# A helical minibinder against the glycine cleavage system H protein

The starting design was a 90-residue minibinder of three helices, two of which lay against a patch of strands and loops on a bacterial glycine cleavage system H protein. All structures and outcomes described here were predicted by a model, and none was measured.

Target sequence: MKPEDLLYRESHEWAAIEEEGGSKIATIGISAFAVEQLTDITYLALPQIGKQVAAGEEIGELESVKAIASIYSPVTGEVIAVNETLPEKLELLNDDAYNDGWVAKIRVTDDSSLSGLLDYAAYTKQCQEG

Starting binder sequence: SEEERERELEELIDLFENVIERIARATREFEELEERTGEAEREWREKVGRYLNVMRKALEEFEEGELSGEQREIVEILKEILRLLEELMQ

From binder helix 1, Leu15 rested on target Lys66 and Val19 on target Ile68. Binder Arg22 formed a salt bridge with target Glu61, lay against Ile68, and hydrogen-bonded to the Ile68 backbone and Ser70. Binder Arg25 paired with target Glu58.

From helix 2, Arg50 leaned on target Tyr43 and paired with Glu63. Binder Tyr51 hydrogen-bonded to target Glu61 and covered Glu63 and Ile68, while binder Val54 touched target Lys66 and Ile68.

Each mutant was built from and compared with the best design so far, called the reference.

## The arginines and their neighbors

The mutant carrying R25H and R50L was far less likely to bind, by the model. Histidine is short and mostly uncharged, and leucine is nonpolar, so the salt bridges to target Glu58 and Glu63 were presumably lost. The model could not place this binder with confidence, leaving its new contacts unknown.

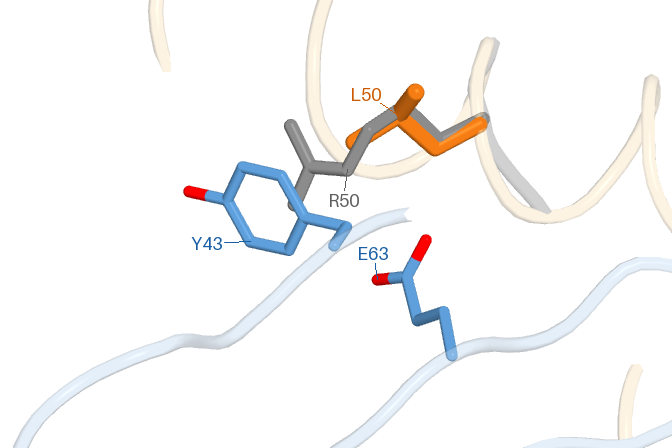
R50L near target Tyr43 and Glu63, overlaid on the reference pose, with the old side chain gray, the new one orange and target residues blue. Only one of the repeated predictions is pictured each time, with dashes for its possible hydrogen bonds; the text counts only contacts that most of the models share.

R22A with R50N was predicted to destabilize the complex severely. No reliable pose emerged. Alanine has neither the reach nor the polar tip with which Arg22 engaged target Glu61, Ile68 and Ser70, and asparagine offers Glu63 no charge.

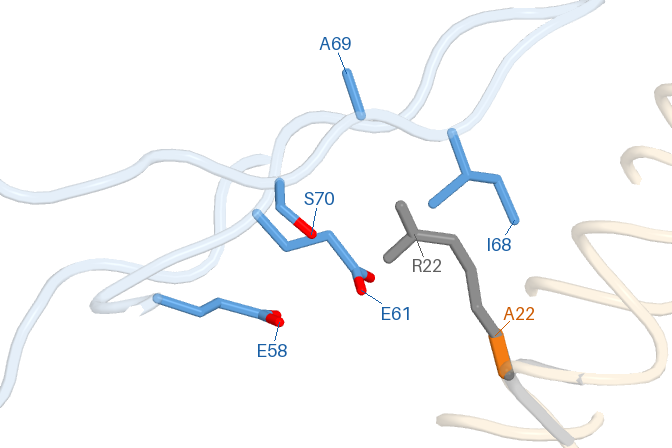
R22A, overlaid on the reference pose, with target Glu58, Glu61, Ile68 and Ser70.

Pairing R50N with A58G also made binding much less likely in the model. Binder Ala58, on helix 2, had only grazed target Val65, so losing Arg50 seemed the likelier cause, although glycine can also loosen a helix. The binder's placement was uncertain.

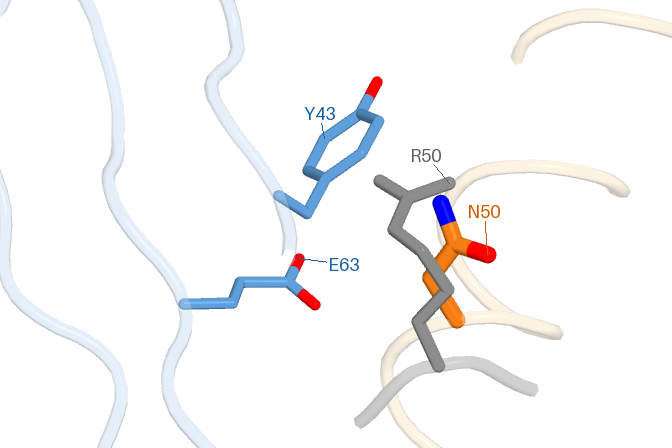
R50N beside target Tyr43 and Glu63.

R22I and A58V together brought a large predicted destabilization. Isoleucine might still have suited target Ile68, but it could not reproduce the salt bridge or hydrogen bonds of Arg22. With no dependable pose, the effect of valine's extra bulk could not be judged.

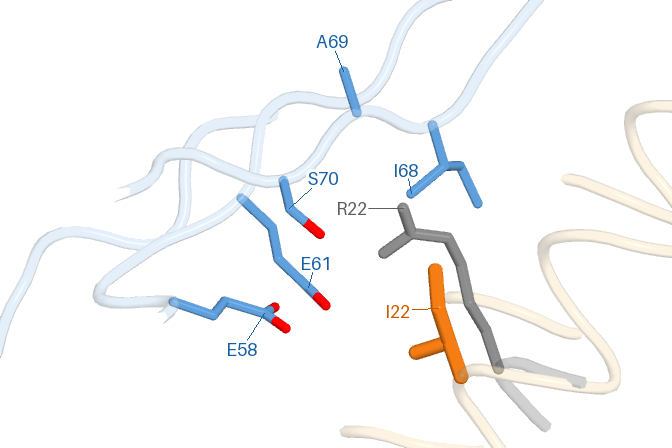
R22I with target Glu58, Glu61, Ile68 and Ser70.

With L15P and R50I, the modelled likelihood of binding fell sharply. Proline probably distorted helix 1 where it met target Lys66, and isoleucine removed the charge facing Glu63. Either could explain why the model found no convincing arrangement.

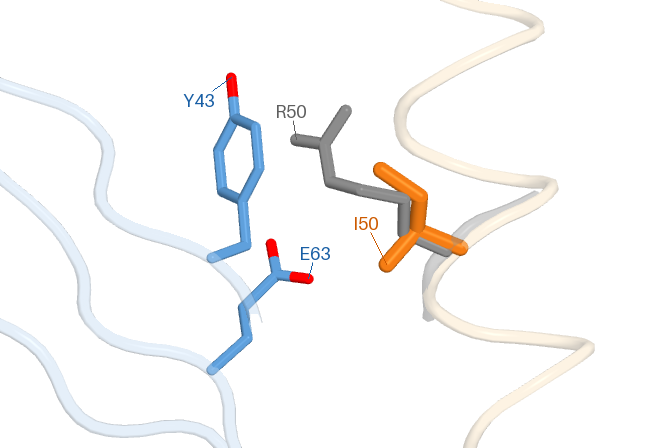
R50I, overlaid on the reference pose, near target Tyr43 and Glu63.

## Position 51 and the target's glutamates

The combination of R25D and Y51K was predicted to destabilize the complex. Binder Lys51 formed salt bridges with target Glu61 and Glu63 while still touching Ile68. Binder Arg50 gained a hydrogen bond to Tyr43 but stopped packing against Glu63, and binder Leu15 reached target Ala67. Asp25, however, made no lasting contact, and its negative charge may have been repelled by target Glu58.

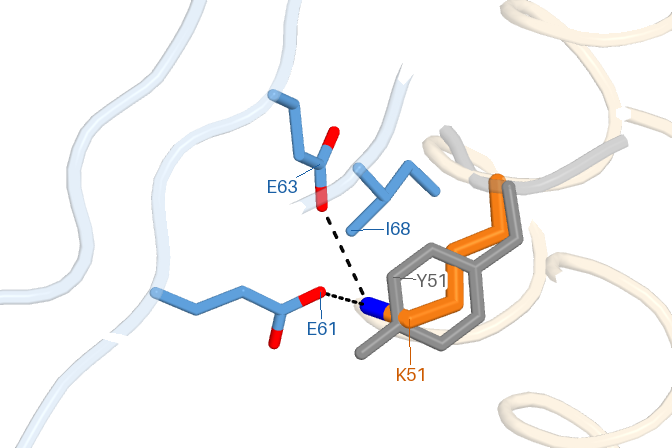
Y51K, from the mutant with R25D, facing target Glu61, Glu63 and Ile68.

Combined with L15N, Y51K gave a mutant more likely to bind, by the model. Lys51 again bridged target Glu61 and Glu63, where tyrosine had offered no charge. Asn15 exchanged leucine's packing for a hydrogen bond to the backbone of target Lys66. Elsewhere, binder Arg25 reached target Glu61, binder Lys57 met target Val65, and binder Glu61 met target Lys66.

Both edits were carried forward as the new reference. The contrast with the preceding mutant suggested that Asp25 had been the liability, but neither retained edit was tested alone.

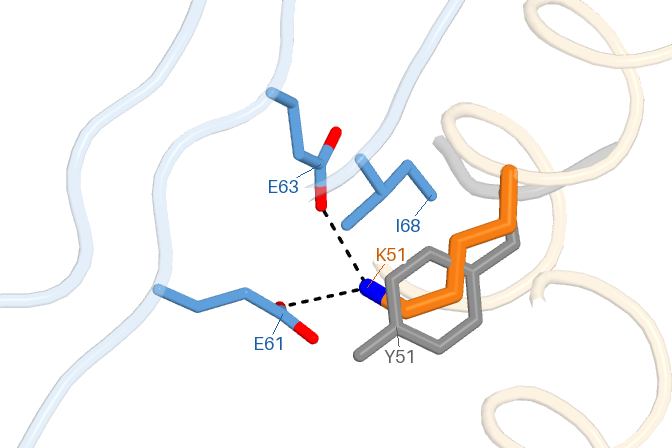
Y51K, from the mutant with L15N, facing target Glu61, Glu63 and Ile68.

K51R with A58E was predicted to destabilize the complex greatly. The pose became unreliable even though position 51 kept its charge. Arginine's broad tip may not have fitted between the target glutamates, or glutamate may have been too large where binder Ala58 now lay against target Lys66.

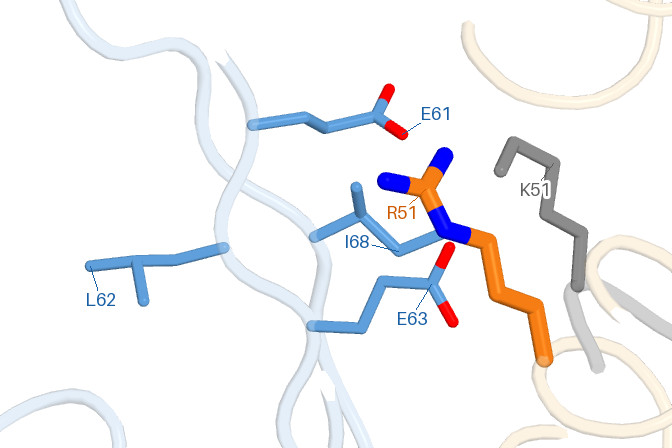
K51R, overlaid on the reference pose, with target Glu61, Glu63 and Ile68.

## The Val65–Lys66 loop and the surrounding surface

N53Y and A58P, both on helix 2, left the predicted stability essentially unchanged. Asn53 had only brushed target Val65, and Tyr53 found no steady partner. Pro58 still touched target Lys66, but binder residues 15, 57 and 61 lost their hydrogen bond or packing with this loop. The contacts did not explain why this cost so little, and the reference stood.

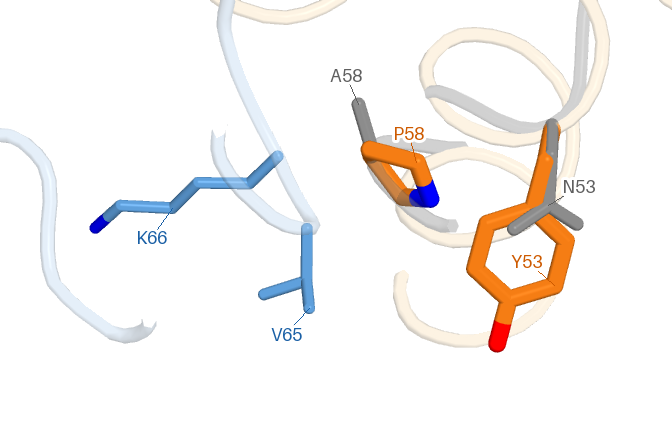
A58P and N53Y near target Val65 and Lys66.

The mutant with V19I and R25K was about as likely to bind as the reference, by the model. Ile19 lay against target Ile68 as valine had. Lys25 kept the salt bridge to target Glu58 but not the one to Glu61, suggesting that the latter was dispensable. The pair was not kept.

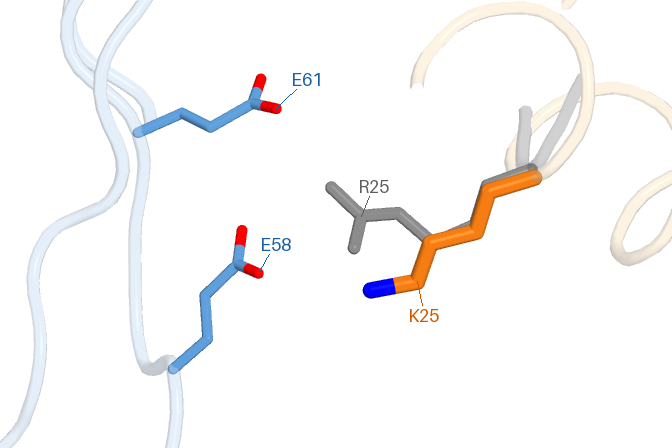
R25K beside target Glu58 and Glu61.

Little predicted change followed R25H with V54Q. His25 lost the arginine's salt bridges. Val54 had packed along target residues 65 to 68, whereas Gln54 kept Ile68 and hydrogen-bonded to the backbone of Ser64 and Val65. Binder residues 15, 57 and 61 again lost contacts with the loop.

The new hydrogen bonds may have offset these losses, and the reference stayed. Histidine's tolerance here also pointed toward R50L as the main problem in the first mutant, although the backgrounds differed.

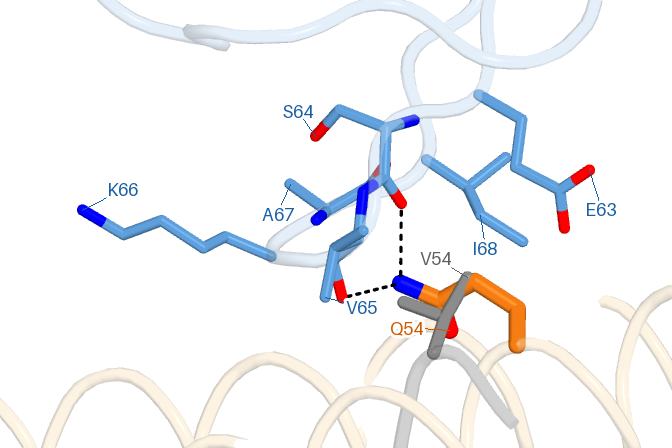
V54Q alongside target Ser64, Val65, Lys66 and Ile68.

E61D and L84A were together predicted to stabilize the complex, and both entered the reference. Binder Asp61, on helix 2, packed and formed a salt bridge with target Lys66 just as glutamate had. Position 84, on helix 3, had no steady target contact before or after. A shorter acid might hold the lysine with less loss of flexibility, but the contacts did not account for the gain.

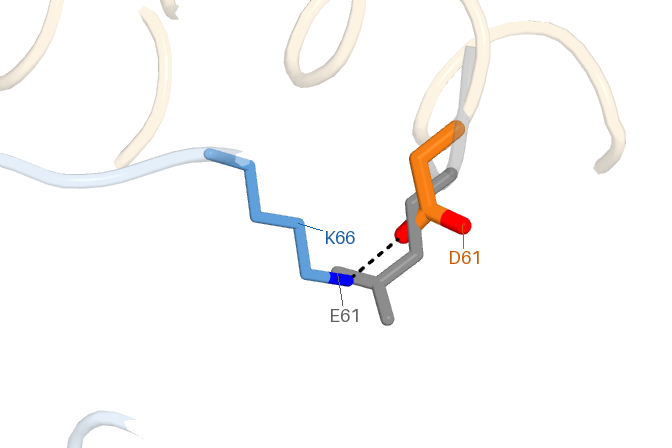
Binder edit E61D beside target Lys66.

Adding V19I and K57V raised the modelled likelihood of binding, and this mutant became the reference. Ile19 stayed on target Ile68, and Val57 replaced lysine against target Val65. Binder Asp61 stopped packing on Lys66 but kept its salt bridge.

Valine plausibly suited the nonpolar Val65 and removed a positive charge near target Lys66. V19I had brought no gain alongside R25K, which hinted at a role for K57V without isolating it.

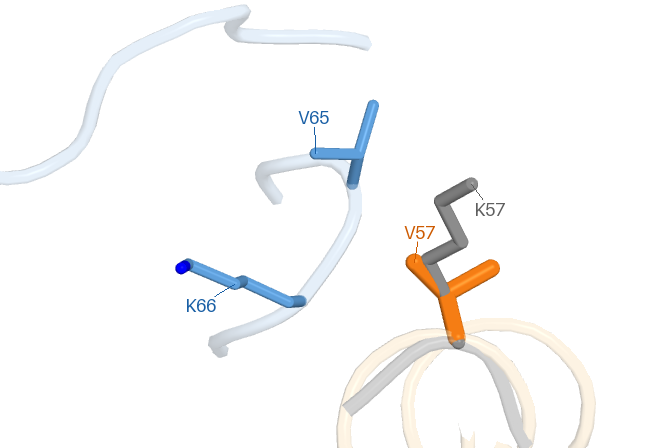
K57V near target Val65 and Lys66.

E10Q on helix 1 and R72K on helix 3 made no appreciable difference to predicted stability. Neither position held a contact with the target, with either side chain, and the edits were not retained.

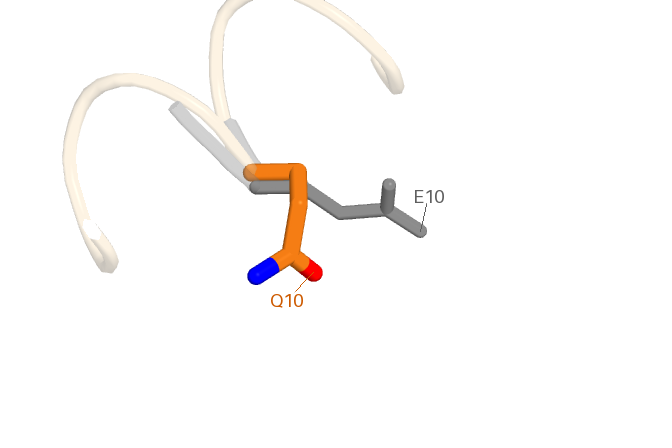
E10Q, with no target residue close enough to be drawn.

## The surface around Ile68

By the model, a mutant bearing R22Y and R50I was far less likely to bind. In the reference, Arg22 paired with target Glu58 and Glu61 and also engaged Ile68 and Ser70, while Arg50 held Tyr43 and Glu63. Neither replacement could form a salt bridge, which probably explains why no trustworthy pose was found.

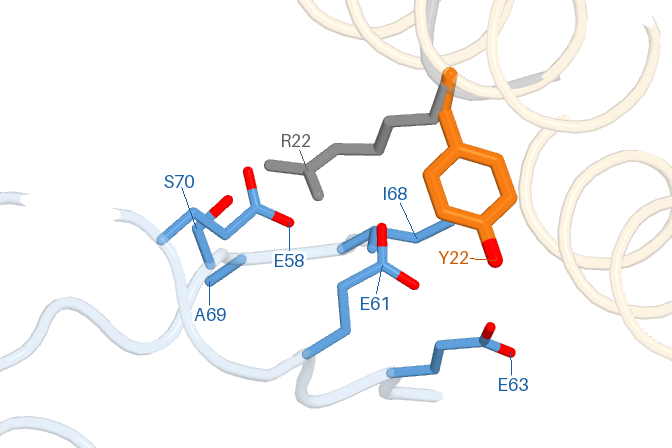
R22Y, overlaid on the reference pose, with target Glu58, Glu61, Ile68 and Ser70.

K51L with V54P was predicted to destabilize the complex strongly. Leu51 still touched target Ile68 but left Glu61 and Glu63 without the lysine's charge. Pro54 kept Lys66 and Ile68, lost Val65 and Ala67, and may have bent helix 2. Binder Arg25 also released target Glu61, and binder Ala58 left Lys66. Nonpolar packing apparently could not make up for these losses.

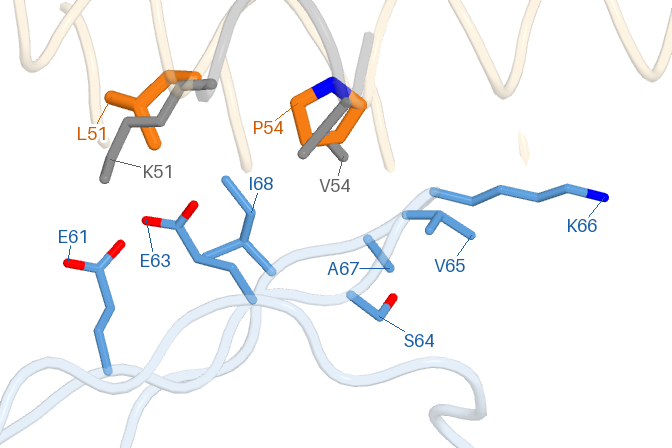
V54P and K51L facing target Glu61, Glu63 and the stretch from Ser64 to Ile68.

## What the target wants from a binder

The best design carried L15N, V19I, Y51K, K57V, E61D and L84A. By the model it was far more likely to bind than the starting design, and its interface was predicted with confidence.

Final binder sequence: SEEERERELEELIDNFENIIERIARATREFEELEERTGEAEREWREKVGRKLNVMRVALEDFEEGELSGEQREIVEILKEILRALEELMQ

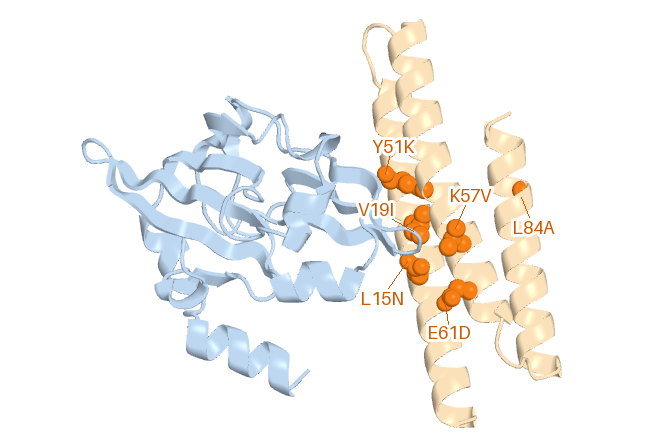
The final complex, with the target pale blue, the binder pale orange and side chains that differ from the start as orange spheres.

The predictions favor long, positively charged side chains facing target Glu58, Glu61 and Glu63, supplied by binder Arg22, Arg25, Arg50 and Lys51. Every mutant lacking Arg22 or Arg50 fared far worse in the model, though each carried a second edit. Position 25 was more forgiving, accepting lysine or histidine in some combinations.

They also favor compact nonpolar residues on the target's exposed hydrophobic side chains: binder Ile19 and Val54 on Ile68, and Val54 and Val57 on Val65. Around these, binder Asn15 and Asn18 hydrogen-bonded to the backbone of target Lys66 and Ile68, while a small Ala58 and an acidic Asp61 met Lys66.

The predictions argue against uncharged residues at binder positions 22 and 50 and, more tentatively, an acid at 25, leucine or arginine at 51, and proline at 15 or 54.